# Design review: a nanobody against phosphoribosylglycinamide formyltransferase

The target is a bacterial phosphoribosylglycinamide formyltransferase.

Target sequence: MSAVRRPARARPAAPAPRREASAGSAAILERLRAICLALPEAREKLSHGEPTWFAGGGKVFAMFDDHHHGARHVSVWLPAPPGAQSVLIANDPERFFRPPYLGHRGWVGVVLDGRPRWPFVAELVEQAYRLVAAPRLVARLDER

Starting nanobody sequence: EVQLVESGGGLVQAGGSLRLSCVASGITLSSRAIAWYRQPPGNERDWVATIQRSLNLFADSVKGRFTVSRDNAKNTLYLQMNSLEPEDTATYYCWDHHDEIWGQGTLVTVSS

Backbone model:
Amino acid sequence: MSAVRRPARARPAAPAPRREASAGSAAILERLRAICLALPEAREKLSHGEPTWFAGGGKVFAMFDDHHHGARHVSVWLPAPPGAQSVLIANDPERFFRPPYLGHRGWVGVVLDGRPRWPFVAELVEQAYRLVAAPRLVARLDER
Amino acid sequence: EVQLVESGGGLVQAGGSLRLSCVASGITLSSRAIAWYRQPPGNERDWVATIQRSLNLFADSVKGRFTVSRDNAKNTLYLQMNSLEPEDTATYYCWDHHDEIWGQGTLVTVSS
Repeated sequence: MSAVRRPARARPAAPAPRREASAGSAAILERLRAICLALPEAREKLSHGEPTWFAGGGKVFAMFDDHHHGARHVSVWLPAPPGAQSVLIANDPERFFRPPYLGHRGWVGVVLDGRPRWPFVAELVEQAYRLVAAPRLVARLDER
Repeated sequence: EVQLVESGGGLVQAGGSLRLSCVASGITLSSRAIAWYRQPPGNERDWVATIQRSLNLFADSVKGRFTVSRDNAKNTLYLQMNSLEPEDTATYYCWDHHDEIWGQGTLVTVSS
């Protein structure tokens, strides 16, 4: 009878979904989530282990990043209209940056650690939502 | 069915002004991010300006000389161009980010 090599069970085999953030970044995520989910038909999904928000069944309007790509900051990545990335970074490089992977498509990163101006963050998230959402969803937002 | 139609181009002397219009049909301009681009003769299209709600953005080369505005009742976007220089000579286009629709363009020629 040959010895059967049993699976290595020294480590848990259970998947480790990206839902656990550091204590500081969890409070930031809670605030950002509230902003994103207040928008019409916003849906949250994990993308590469980070929360990501979609306008209905359509496009992404926000992506959370908590040091996932070696960044020194907790941030949200937002789609932006032509020229917005470069102008925002030029005017406030401590708060805005070119995110990896999506920066070449004009997306902008917004630093959230420290004391962000949350009403301003909410305005930026809404503008990103309006940029990508279907016309019927934008119309619902305008009805408020 | 979305259409953007630019107008207002023409010949102007350096230091002069022109006002370009972009009239939209099939969309409501106030709900969109709309950009102005320009294509100098023999060159690629360059970004000029963007308007999205209260956000107005300009390329460095036109900042302080160009402004944007819109008239929602006419579903029209304007590009006001002041202190024009020969290097502003180009075909000017408006562009809807959402549907990626271009207008057919309007030619601006700035003479010395």

Every structure and every change in binding described here is a computer model's prediction; none of it was measured.

## 1. H97Y

The first mutant, H97Y, was predicted to boost binding and became the parent sequence. Residues are counted sequentially along each chain, not by an antibody numbering scheme, and position 97 lies in the binder's CDR3. There H97 had rested against target L131. Y97 kept that contact and added target P81, while the binder's framework residue Y37 came into contact with target P82. A likely reason is that tyrosine's larger aromatic ring covers more of this proline-rich, greasy surface than histidine's does.

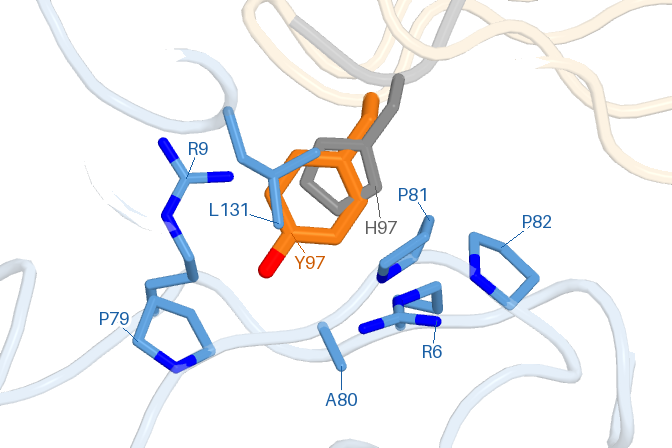
Close-up of H97Y, with the old side chain in gray, the new one in orange and target residues, including P81, P82 and L131, in blue. Dashes in these pictures mark polar contacts in a single prediction; the discussion ignores those that don't recur across predictions.

## 2. Y97M

The same CDR3 position was changed again, this time with Y97M. The mutant was far inferior by the score, and the parent sequence kept Y97. The tyrosine had touched target P81 and L131; with methionine, the model could not settle on a trustworthy way for the two proteins to dock, so no replacement contacts can be described. Methionine is greasy but has no aromatic ring, which suggests that hydrophobicity alone does not suffice here.

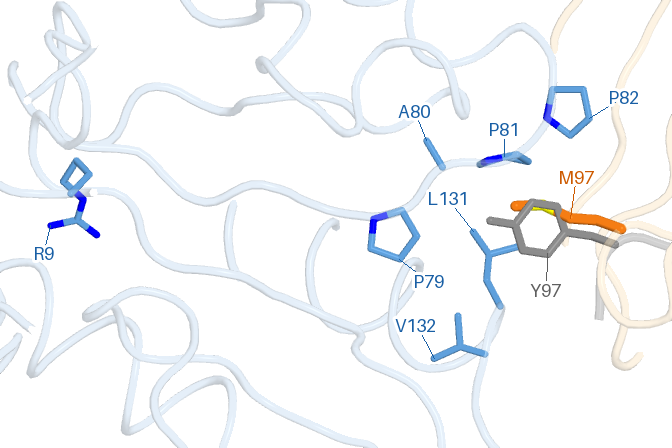
Close-up of Y97M, with target residues P81, P82, L131 and V132 among those drawn.

## 3. Y97R

Y97R put a positive charge where the tyrosine ring had been. It was predicted to diminish binding severely, so Y97 stayed. Unlike the methionine mutant, this one did give a readable interface: R97 still touched target L131 and now met P82, but the contact with P81 was gone, and binder Y37 no longer reached P82. The probable difficulty is that a charged, non-aromatic side chain is a poor substitute for a ring against prolines and leucine.

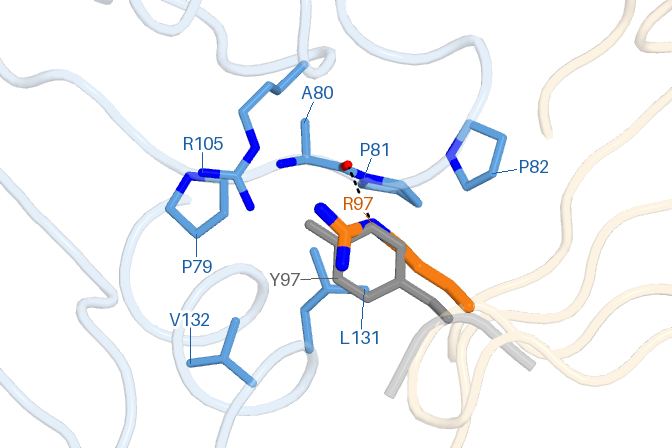
Close-up of Y97R, with target residues P81, P82, R105 and L131 among those drawn.

## 4. L57Y

Attention moved to CDR2, where L57Y was superior by the score and was carried forward into the parent sequence. L57 had sat against target G83, A84 and V87. Y57 held on to A84 and V87 and reached L88 in place of G83. The binder also shifted on the target. W47 gained a hydrogen bond to the backbone of P82, S54 one to E123, and Q52 a contact with L131, while H98 lost its contacts with V132 and A133. The broad aromatic ring probably suits this small hydrophobic patch, although the shift means that the gain cannot be pinned on residue 57's own contacts alone.

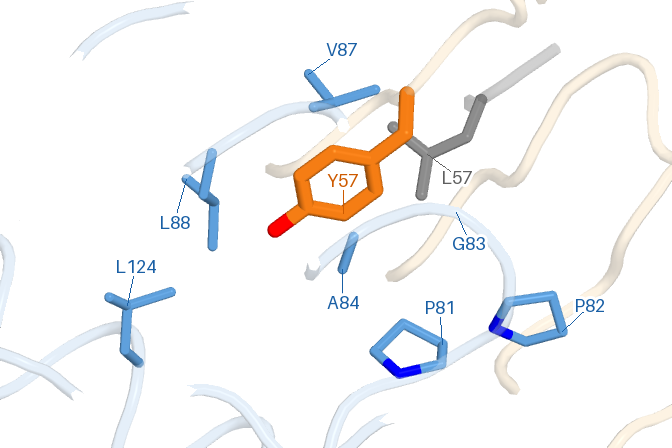
Close-up of L57Y, with target residues G83, A84, V87 and L88 among those drawn.

## 5. Y57M

With Y57M, predicted binding fell sharply, and the parent sequence was left unchanged. Of the tyrosine's three neighbors on the target, A84, V87 and L88, methionine kept only A84. The pose moved again: binder H98 regained its contacts with target V132 and A133, but Q52 lost its contacts with Q127 and L131. Losing the ring plausibly weakened the hold on the patch, and what H98 recovered did not make up for it in the prediction.

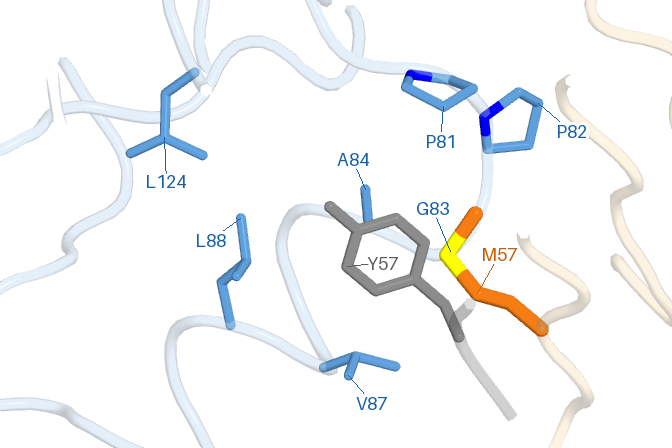
Close-up of Y57M, with target residues G83, A84, V87 and L88 among those drawn.

## 6. Y57F

Y57F removed only the tyrosine's hydroxyl group. The score barely distinguished this mutant from the parent sequence, which was retained. F57 touched the same three target residues as Y57 had: A84, V87 and L88. Taken with the methionine result, this points to the aromatic ring, rather than the hydroxyl, as the useful feature of the side chain in this pose.

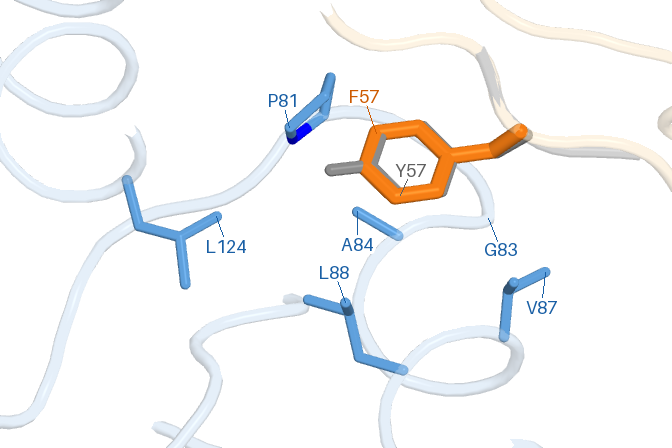
Close-up of Y57F, with target residues A84, V87, L88 and L124 among those drawn.

## 7. S30R

S30R, in CDR1, was predicted to leave binding about where it was, and was not adopted. S30 had no lasting contact with the target. The arginine came only marginally within reach of D142. Opposite charges should attract, but so slight an approach probably contributes little.

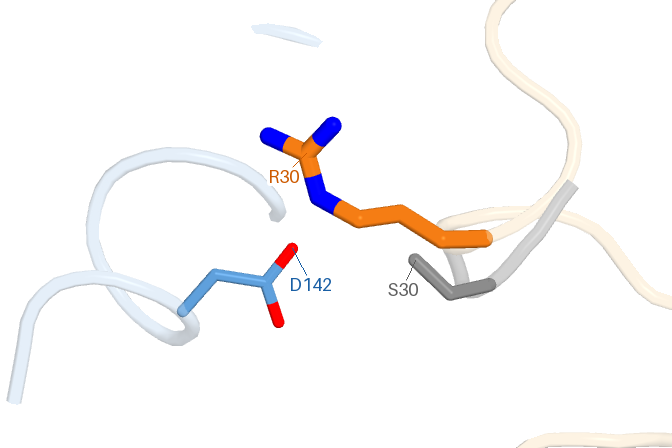
Close-up of S30R, with target residue D142 drawn.

## 8. T50E + S54G + L55N

Three CDR2 mutations were made together: T50E + S54G + L55N. The combination was predicted to diminish binding greatly, and the parent sequence stood. In that parent, T50 touched target P81 and made a hydrogen bond to the backbone of P82, S54 made one to E123, and L55 lay against E123 and Q127. The mutant gave no reliable docked arrangement, so the fate of each contact is unknown. Bringing a negative charge up to the prolines and swapping a greasy leucine for polar asparagine could both have hurt, but the mutations were never separated.

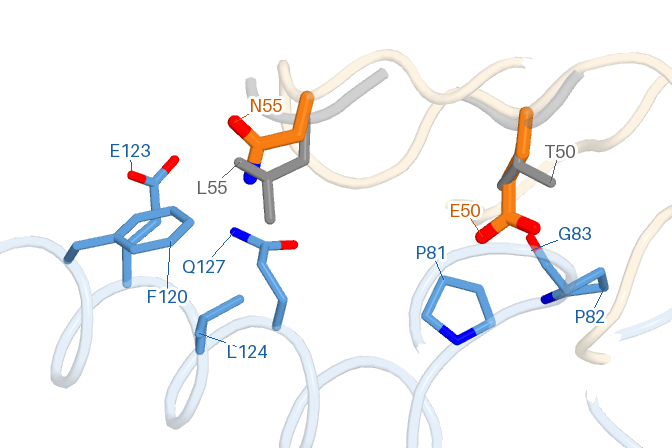
Close-up of T50E and L55N laid onto the parent's pose, with target residues P81, P82, E123 and Q127 among those drawn.

## 9. S30R + Q52S + L55F

This mutant combined S30R + Q52S + L55F, one mutation in CDR1 and two in CDR2. It was superior by the score, and all three entered the parent sequence. F55 reached target F120 and L124 as well as the E123 and Q127 that L55 had already touched. S52 kept a hydrogen bond to Q127 but gave up the wider contacts of Q52, and R30 again only grazed D142. Nearby, S31 gained a hydrogen bond to D142 and Y57 gained one to Q127, while S54 lost its bond to E123 and H98 its contact with L131. The larger aromatic side chain at 55 is a plausible contributor, but credit for the gain belongs to the set.

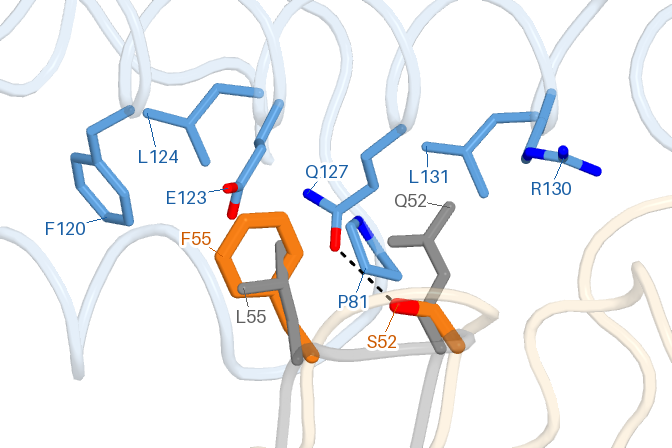
Close-up of Q52S and L55F, with target residues F120, E123, L124 and Q127 among those drawn.

## 10. T50I + Y57T + Y97M

T50I + Y57T + Y97M altered two CDR2 positions and one in CDR3. The mutant was far inferior by the score, leaving the parent sequence in place. Before the change, T50 bonded to the backbone of target P82, Y57 touched P81, A84, V87 and Q127, and Y97 covered P81, P82 and L131. Afterward the model offered no dependable pose. Two aromatic rings were lost at once, a probable handicap, and Y97M had already scored poorly alone in an earlier parent; the shares of T50I and Y57T remain unknown.

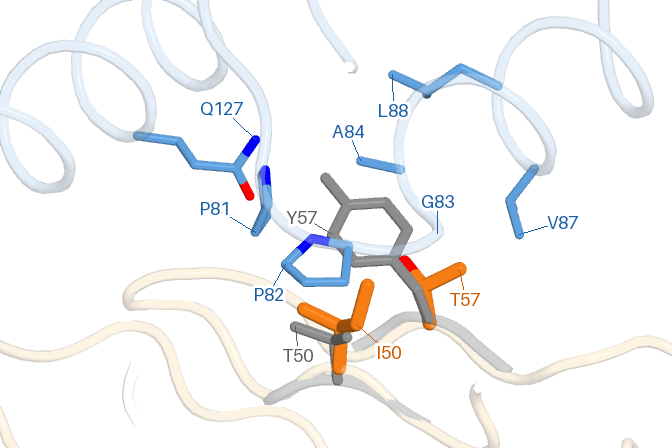
Close-up of T50I and Y57T laid onto the parent's pose, with target residues P81, P82, A84 and V87 among those drawn.

## 11. S31T

S31T, a small change in CDR1, made no real difference to predicted binding, and S31 was kept. The serine had hydrogen bonds to target R130 and D142. The threonine had neither, resting instead against V138, while binder H98 picked up contacts with L131, including a hydrogen bond to its backbone. The new contacts may have offset the lost ones, which would fit threonine's extra methyl group favoring a greasy neighbor.

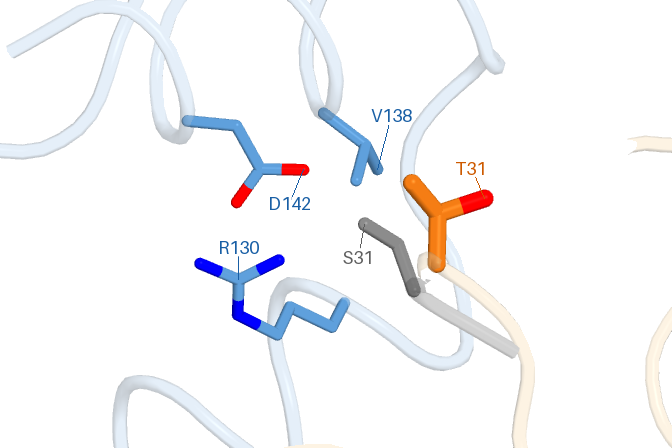
Close-up of S31T, with target residues R130, V138 and D142 drawn.

## 12. A35F

At position 35, also in CDR1, A35F replaced a very small side chain with a bulky one. Predicted binding dropped steeply, and the alanine remained. A35 had sat directly against target P82. With phenylalanine there, no docked pose could be trusted. The likeliest explanation is size: the space beside P82 may be too tight for a ring.

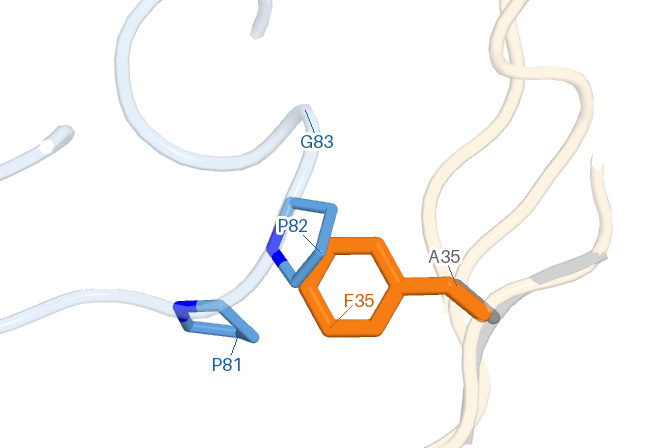
Close-up of A35F laid onto the parent's pose, with target residues P81, P82 and G83 drawn.

## 13. R30S + R53G + Y57R

R30S + R53G + Y57R changed one CDR1 residue and two in CDR2. It was predicted to diminish binding by a wide margin and was not carried forward. In the parent sequence, R30 barely met target D142; R53 formed a salt bridge with D142 while lying close to the like-charged R130; and Y57 touched P81, A84, V87 and Q127. No convincing pose emerged for the mutant. Putting a charge in place of the ring at 57 is one plausible cause, but the three mutations cannot be told apart.

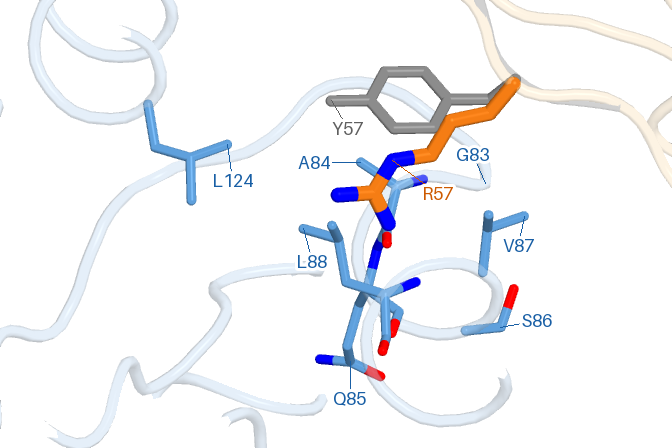
Close-up of Y57R laid onto the parent's pose, with target residues A84, V87, L88 and L124 among those drawn.

## 14. S52N

S52N, in CDR2, came out level with the parent sequence by the score, and S52 stayed. Both side chains made a hydrogen bond to target Q127, and the larger asparagine also lay against it. Since both are polar and keep that bond, a similar result is unsurprising.

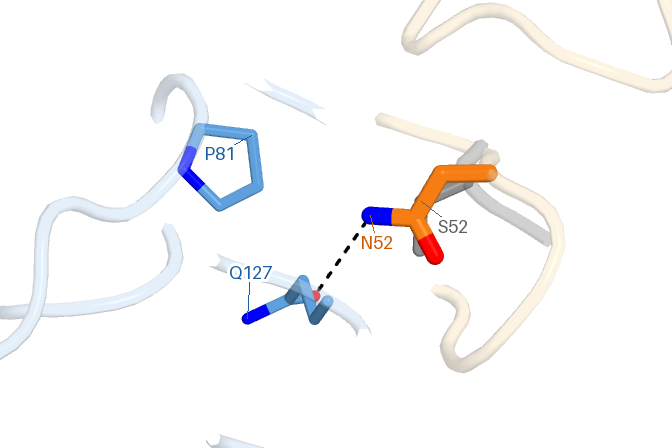
Close-up of S52N, with target residues P81 and Q127 drawn.

## 15. R53K

R53K kept the positive charge in CDR2 but changed the group that carries it. Predicted binding was essentially unchanged, so the parent sequence was not replaced. R53 had paired with target D142 and lain against R130. K53 stayed beside R130, with its like charge, but no longer formed the salt bridge; binder S52 gained contact with Q127. The salt bridge therefore seems to add little to the prediction.

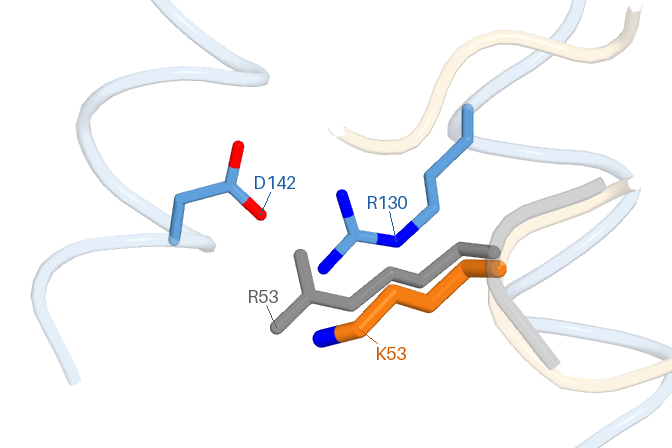
Close-up of R53K, with target residues R130 and D142 drawn.

## The best design

The overall best was the mutant from trial 9, which carries H97Y, L57Y, S30R, Q52S and L55F relative to the start. It was far superior to the starting design by the score, and its modelled interface is a confident one.

Final nanobody sequence: EVQLVESGGGLVQAGGSLRLSCVASGITLRSRAIAWYRQPPGNERDWVATISRSFNYFADSVKGRFTVSRDNAKNTLYLQMNSLEPEDTATYYCWDYHDEIWGQGTLVTVSS

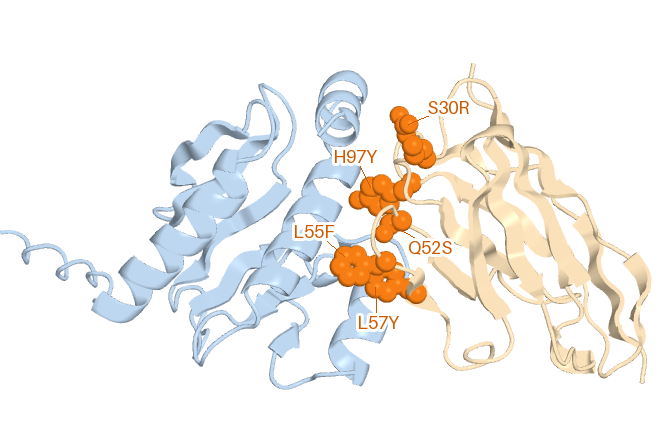
The whole final complex, with the target in pale blue, the binder in pale orange and the side chains that differ from the start as orange spheres.

## What this target wants from a binder

The predictions favor a binder that lays aromatic side chains over the target's proline loop and the greasy helix faces beside it. Position 97 appears to need an aromatic ring: tyrosine outscored histidine, while methionine and arginine each did badly alone. Position 57 also favors a ring, with tyrosine and phenylalanine about equal and methionine far behind; threonine and arginine appeared there only in failed combinations. At 55, phenylalanine is promising beside F120 and L124, though it was tested only alongside other mutations.

Position 35 should stay small against P82. T50 is worth keeping for its contacts with P81 and P82, but its replacements were never tested alone. Position 52 can be a small polar residue that bonds to Q127. The polar rim near R130 and D142 looks forgiving: serine or threonine served at 31, arginine or lysine at 53, and arginine at 30 changed little by itself. The predictions advise against giving up the rings at 57 and 97 or crowding position 35, and offer little reason to expect much from extra charge near D142.